The target was a single-stranded DNA-binding protein from Hymenobacter.

Target sequence: MHQLILTGFLGKDAQVRDAQGAKAIGFSVAVNETFKKAGEKVEQTTWYDCTIWRKEGQTGIAEYLKEGQQVMIQGRPKPGGYKNAQGEFVPTIEVRVTSIELLGRKAGTKAETEKAGAFTEDDDNDLPF

Starting nanobody, numbered sequentially along the chain: DVQLVESGGGLVQPGGSLRLSCAASGRTFSTYATGWFRQAPGKAREFVVAIKRDGGTEDAVSLEGRFTISRDNAKNTVYLQINSLRPEDTAVYYCASALEDFTNWLLLERGAQYWGQGTLVTVSS

In silico complex, binder last:
Amino acid sequence: MHQLILTGFLGKDAQVRDAQGAKAIGFSVAVNETFKKAGEKVEQTTWYDCTIWRKEGQTGIAEYLKEGQQVMIQGRPKPGGYKNAQGEFVPTIEVRVTSIELLGRKAGTKAETEKAGAFTEDDDNDLPF
Amino acid sequence: DVQLVESGGGLVQPGGSLRLSCAASGRTFSTYATGWFRQAPGKAREFVVAIKRDGGTEDAVSLEGRFTISRDNAKNTVYLQINSLRPEDTAVYYCASALEDFTNWLLLERGAQYWGQGTLVTVSS
């Protein structure tokens, strides 16, 4: 059992697809970070490819998942990748979303009716760097 | 080493039907996930429908099941059947293929190694 928690911004509007009766809401989330290494400022963006699985009639959140929307998600990470046009492997991080909260103007919270009881021991300190 | 060529686009009336083809050269479609995407003028490209290597299919919910994908391995061709055509279906339709099946079709769009040049579908009275 493994899980990640992140906050970030959607890169494009989410799309809803039907996969043999199940509904999948797909979107990408950018996580931006700034830190110092040897006194030099470094900026880094990590992209996560997220999927929310829902039943018929339960995809209403997708209407709010627009480009630039900030979200907090929790989910199960899976490594992945693809080969680009140059034949190079491009690694990806796939996330099966288990909890999502829309963050608006740094004031909004909506996830209390879902899995709002997140782990209290989560720590957002240093990246593995 | 793989080329994809779409065909079958054209002018159709609302309520009509059209079948698009995506023919591959070089390698067989049975080893690739294949998807159809479309781009209307002035709009972002969007996912339409896909077929996985195992034959499972997925389609965009906004298209209300009007778009059906199929694969004929003997002809090395993937088809897009479009029914009940509407003016908003006017777009350039692209096929794309990748070696990996994806759970998120945004990954297919980014990671597709092969894209066709597109075929225009125009729906007007």

Every structure and binding outcome described here was computed, and none was measured experimentally.

## Step 1: Positions 103, 106 and 111

Thr103→Ser + Leu106→Ile + Gly111→Leu, all in the nanobody's CDR3, was predicted to be strongly deleterious. In the starting design, Thr103 hydrogen-bonded to target Glu94 and, through its backbone, to Arg17. Leu106 rested against target Phe27, and Gly111 grazed target Tyr82 and Lys83. The variant could not be docked reliably, so no single substitution could be blamed, and the starting design remained the incumbent.

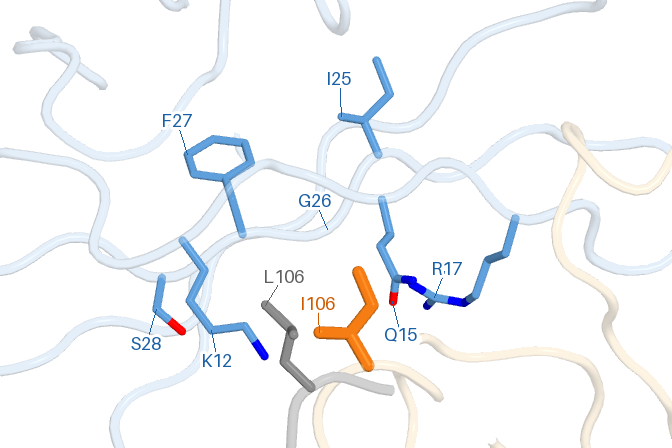
Leu106→Ile laid onto the earlier pose near target Lys12, Phe27 and Ser28, with the old side chain gray, the new one orange and target residues blue. These views use one predicted model apiece and draw its polar contacts as dashes; the text goes by what most predictions agree on, which may be fewer bonds.

## Step 2: Position 33

With Ala33→Thr in CDR1, computed binding went up, and the variant became the incumbent. Neither residue touched the target consistently, but contacts appeared in CDR3: Glu100 packed against target Tyr82, Trp105 hydrogen-bonded to target Gln15, and Leu106 reached target Lys12. The larger, β-branched threonine may have acted indirectly by adjusting how that loop sat.

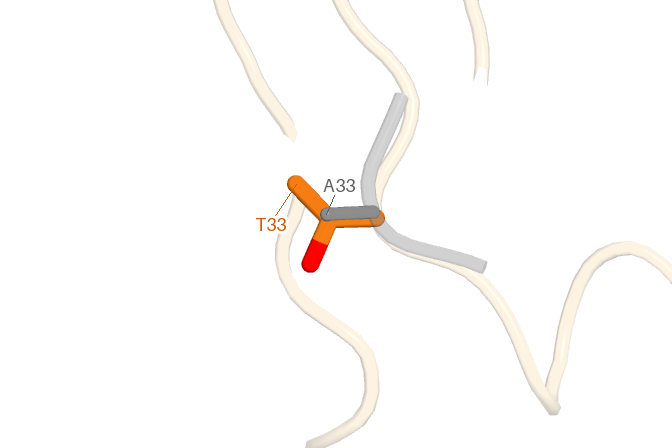
Ala33→Thr, with no target residue close enough to be drawn.

## Step 3: Position 111

Gly111→Ile was computed to be highly unfavorable and was discarded. The glycine had only skimmed target Tyr82 and Lys83, yet replacing it was enough to leave no credible model of the complex. The position may have lacked room for a side chain, or the loop may have needed a backbone conformation that glycine adopts most easily.

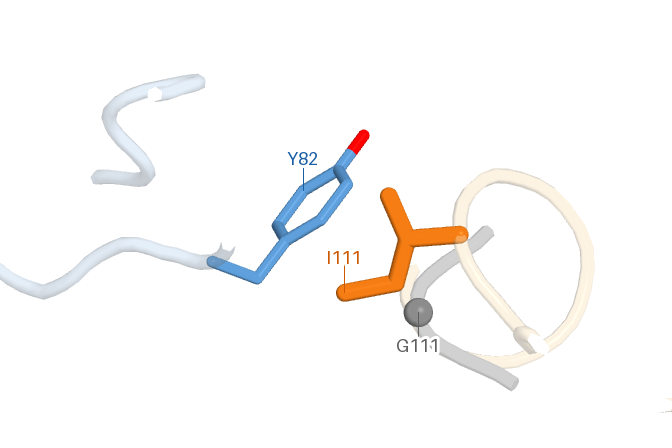
Gly111→Ile beside target Tyr82.

## Step 4: Positions 56, 100 and 111

Computed binding fell sharply with Gly56→Lys + Glu100→Phe + Gly111→His, and the incumbent stood. Gly56 in CDR2 had lain at the edge of the interface by target Gln20, while Glu100 had leaned on target Tyr82. No dependable pose emerged. Given step 3, losing Gly111 was a plausible cause, leaving the other substitutions hard to judge.

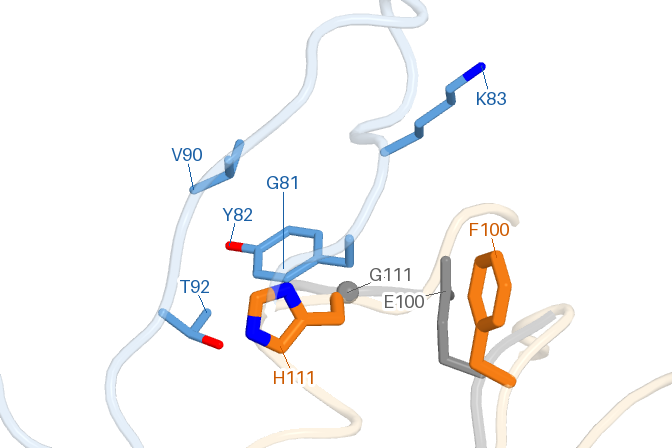
Glu100→Phe + Gly111→His laid onto the earlier pose near target Gly81, Tyr82 and Lys83.

## Step 5: Positions 57, 103 and 104

Thr57→Leu + Thr103→Arg + Asn104→Ser was predicted to be deleterious and was not kept. Position 57 in CDR2 stayed peripheral. Arg103 retained the backbone hydrogen bond to target Arg17, formed a salt bridge with Glu94 and packed against Phe129, but also brought its positive charge near target Lys78. The shorter Ser104 lost asparagine's hydrogen bond to the backbone of target Cys50, and the contacts gained in step 2 disappeared. These costs apparently outweighed the new salt bridge.

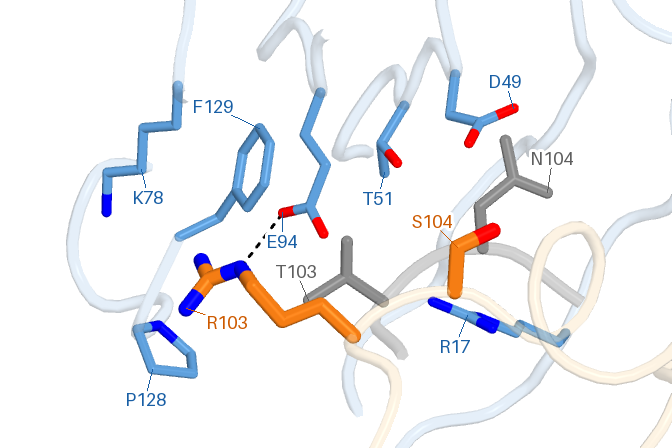
Thr103→Arg + Asn104→Ser among target Arg17, Lys78, Glu94 and Phe129.

## Step 6: Positions 59 and 106

Asp59→Asn + Leu106→Ile was computed to be unfavorable, leaving the incumbent in place. In CDR2, Asn59 preserved the backbone-to-backbone hydrogen bond with target Asp18 while removing the nearby like charge. However, where Leu106 had covered target Lys12, Phe27 and Ser28, Ile106 met only Phe27, and Glu100 lost its packing against target Tyr82. Isoleucine branches closer to the backbone and perhaps fitted this patch less well, although the substitutions were not separated.

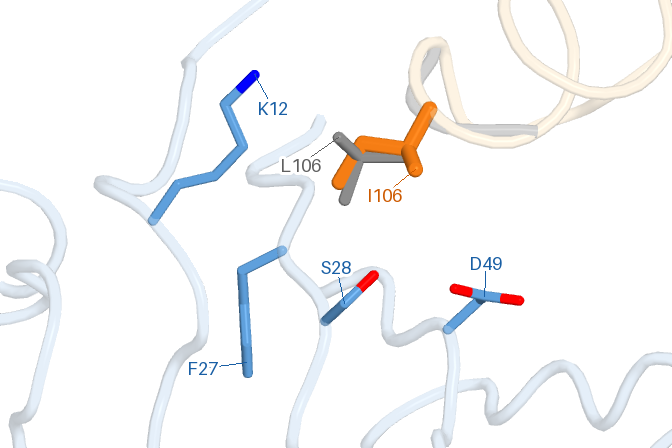
Leu106→Ile beside target Lys12, Phe27 and Ser28.

## Step 7: Positions 106, 109 and 110

For Leu106→Ile + Glu109→Lys + Arg110→Tyr, computed binding went down steeply, and the variant was dropped. Its placement on the target was uncertain. Besides altering Leu106 again, it put a positive charge where Glu109 had lightly touched target Lys12, and removed the side chain that formed a salt bridge with target Asp49. A poorer charge match was a reasonable, though unproven, explanation.

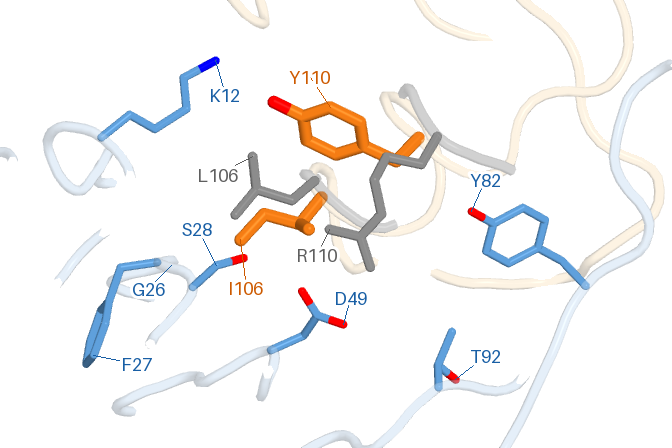
Arg110→Tyr + Leu106→Ile laid onto the earlier pose near target Lys12, Phe27, Asp49 and Tyr82.

## Step 8: Positions 52 and 105

Lys52→Arg + Trp105→Pro was predicted to be beneficial and gave a new incumbent. Arg52 in CDR2 just reached target Gln20, whereas the lysine had made no lasting contact. Trp105 had packed against target Lys12 and Gln15 and hydrogen-bonded to the latter; Pro105 lay against target Arg17 instead. Asn104 also lost its bond to target Cys50, and Leu106 its contact with target Lys12. The contacts therefore did not explain the gain, though proline might have stiffened CDR3 in a suitable shape.

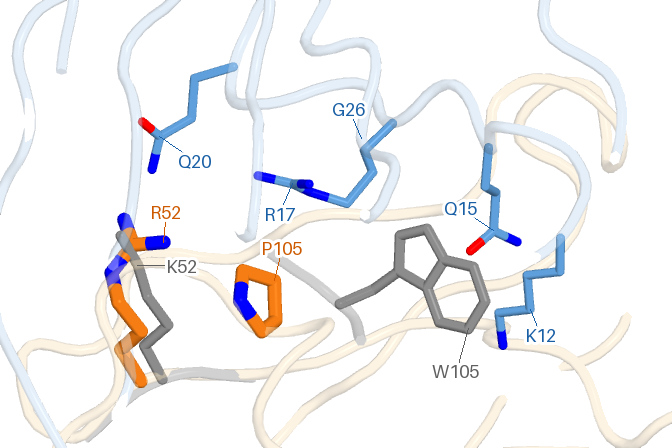
Trp105→Pro + Lys52→Arg with target Lys12, Gln15, Arg17 and Gln20.

## Step 9: Positions 29 and 107

Phe29→Leu + Leu107→Ala was computed to be strongly unfavorable and was rejected. Position 29 in CDR1 made no steady contact in either form. Ala107 still touched target Asp49 but fell short of Glu94, and Gln113 lost its hydrogen bond to the backbone of target Lys83. In exchange, framework Arg45 bonded to target Lys12, Glu58 packed against target Arg17, and Asn104 regained target Cys50. This mixed picture hardly accounted for so large a decline; Phe29 may have supported the nanobody's own loop structure.

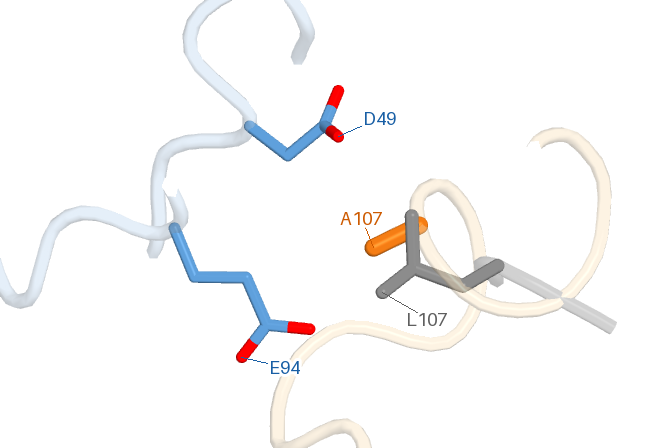
Leu107→Ala beside target Asp49 and Glu94.

## Step 10: Positions 59 and 111

Asp59→Gln + Gly111→Asp was predicted to be severely deleterious, so the incumbent was retained. Glutamine would have removed the like charge near target Asp18, but no trustworthy complex was obtained to show whether the backbone bond there survived. The result again fitted a need for glycine at 111, beside target Tyr82 and Lys83.

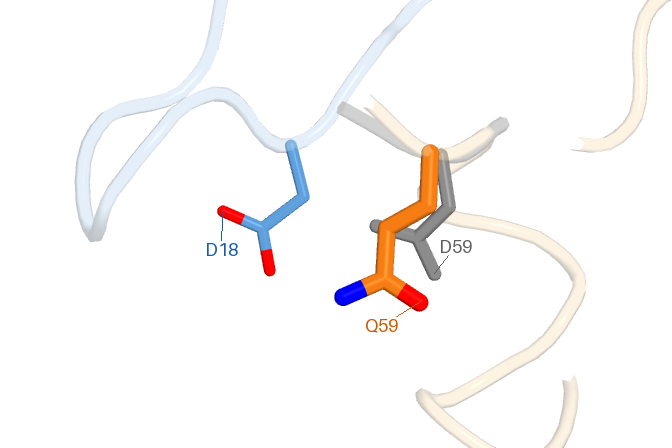
Asp59→Gln beside target Asp18.

## Step 11: Positions 56, 103 and 107

Computed binding rose with Gly56→Ser + Thr103→Pro + Leu107→Ala, and all three were carried forward. Ser56 had no persistent contact. Thr103 had ceased to engage the target in the incumbent, whereas Pro103 made backbone hydrogen bonds to target Arg17 and Thr51 and packed against Asp49 and Glu94. Ala107 again touched only target Asp49. Asn104 settled against target Gly26 and Glu58 against target Arg17, although Arg52 approached that same positive residue and Val61 lost contact with target Asp18.

Proline may have held the backbone in a good bonding geometry while covering the surface that Leu107 vacated. Alanine at 107 was evidently acceptable here, suggesting that the decline in step 9 came from Phe29→Leu or depended on the neighboring residues.

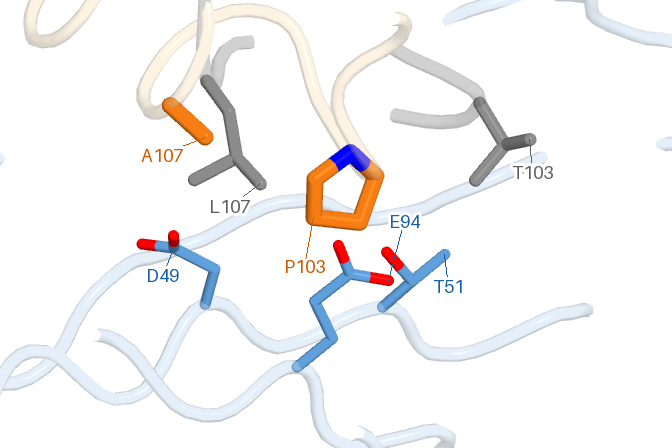
Thr103→Pro + Leu107→Ala near target Asp49, Thr51 and Glu94, with the old binder laid onto the new pose.

## Step 12: Positions 59 and 110

Asp59→Glu + Arg110→Glu sent computed binding far down and was not adopted. Arg110 had paired with target Asp49, hydrogen-bonded to Ser28 and packed against Trp47 and Tyr82. The variant had no reliable pose, but glutamate at 110 would be expected to repel target Asp49, while Glu59 kept a negative charge by target Asp18.

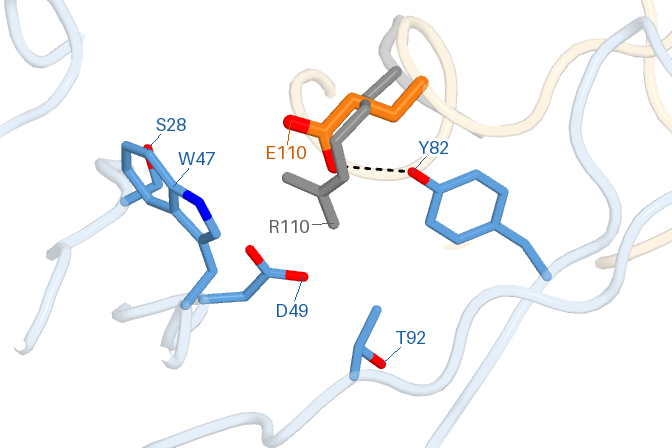
Arg110→Glu among target Ser28, Trp47, Asp49 and Tyr82.

## Step 13: Positions 100 and 108

Glu100→Gln + Leu108→Phe was computed to be favorable and replaced the incumbent. Glu100 had by then only brushed target Gly81 and Tyr82, whereas Gln100 hydrogen-bonded to the Gly81 backbone. An amide can donate a hydrogen bond to a carbonyl, which a carboxylate cannot, and this may have contributed. Arg52 also no longer lay near target Arg17. Neither residue at 108 contacted the target steadily, so any effect of phenylalanine was probably indirect.

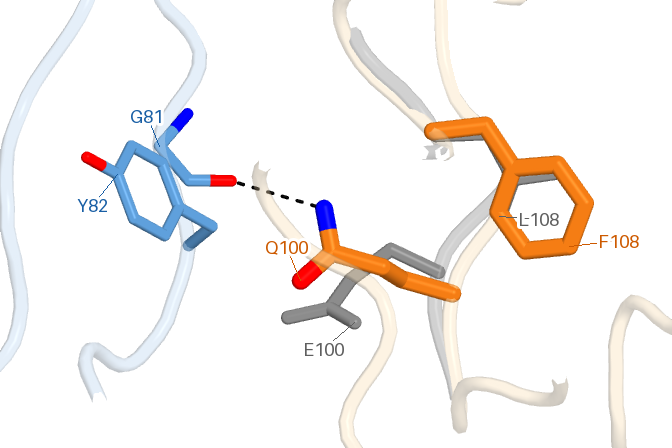
Glu100→Gln + Leu108→Phe with target Gly81 and Tyr82.

## Step 14: Positions 106 and 110

Leu106→Pro + Arg110→Lys was predicted to be highly deleterious and was set aside. Leu106 had packed against target Lys12 and Phe27, and Arg110 had engaged target Asp49 and Tyr82. No convincing pose remained. Lysine kept the charge but lacked arginine's flat guanidinium group, while proline shortened the side chain and constrained the backbone; either could have been responsible.

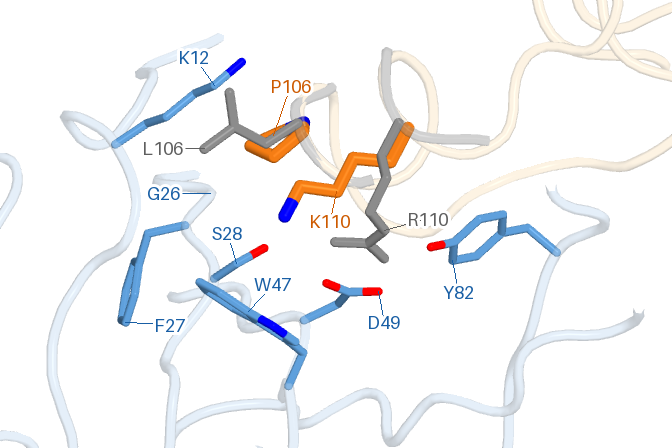
Arg110→Lys + Leu106→Pro laid onto the earlier pose near target Lys12, Phe27, Asp49 and Tyr82.

## Step 15: Positions 110 and 111

Arg110→Tyr + Gly111→Trp was computed to be very unfavorable, and the incumbent was unchanged. The variant could not be placed with confidence. Tyrosine could not reproduce the salt bridge to target Asp49, and tryptophan added bulk beside target Tyr82, where smaller replacements for glycine had already fared poorly.

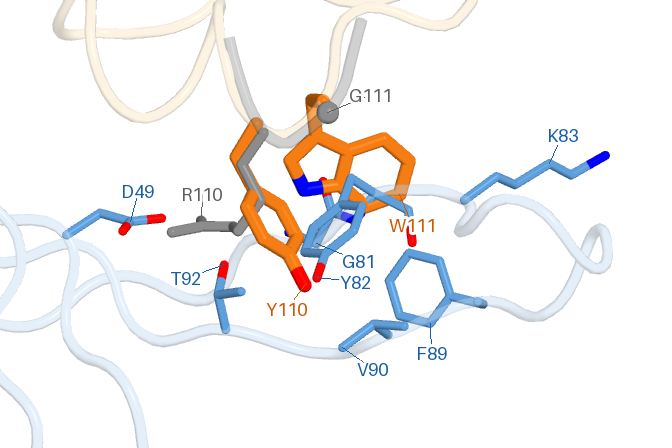
Arg110→Tyr + Gly111→Trp laid onto the earlier pose near target Asp49, Tyr82 and Lys83.

## The resulting design

The best design came from step 13 and carried Ala33→Thr + Lys52→Arg + Gly56→Ser + Glu100→Gln + Thr103→Pro + Trp105→Pro + Leu107→Ala + Leu108→Phe. Its interface was modelled with confidence, and its predicted binding was far better than that of the starting nanobody.

Final sequence: DVQLVESGGGLVQPGGSLRLSCAASGRTFSTYTTGWFRQAPGKAREFVVAIRRDGSTEDAVSLEGRFTISRDNAKNTVYLQINSLRPEDTAVYYCASALQDFPNPLAFERGAQYWGQGTLVTVSS

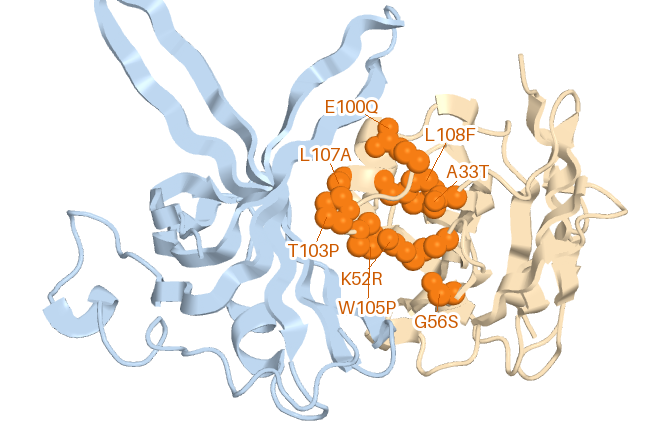
The whole final complex, with the target pale blue, the binder pale orange and side chains that differ from the start as orange spheres.

## What the predictions favored

Along the target strand from Gln15 to Ala19, the predictions favored backbone pairing, with nanobody Val61 bonded to target Val16 and Asp59 to target Asp18. Target Arg17 was central, forming a salt bridge with Glu58 and packing against Phe47, Val61 and Pro105.

In CDR3, the favored pattern was a neutral amide at 100 for the target's Gly81 backbone, prolines at 103 and 105, and asparagine at 104 for the target's Phe27 and Cys50 backbone. Leucine at 106 covered target Lys12 and Phe27, and alanine at 107 sufficed against target Asp49 alongside Pro103. Complementary charges completed the interface: Glu109 for target Lys12, and Arg110 for target Asp49 with added packing on Tyr82. Away from the interface, threonine was preferred to alanine at 33.

The clearest thing to avoid was a side chain at 111: every replacement of glycine accompanied a large predicted loss, and isoleucine caused one alone. Variants altering Arg110, Leu106, Asp59 or Phe29 also consistently scored worse, although always in combination, so the predictions favored retaining those residues without establishing that each was essential.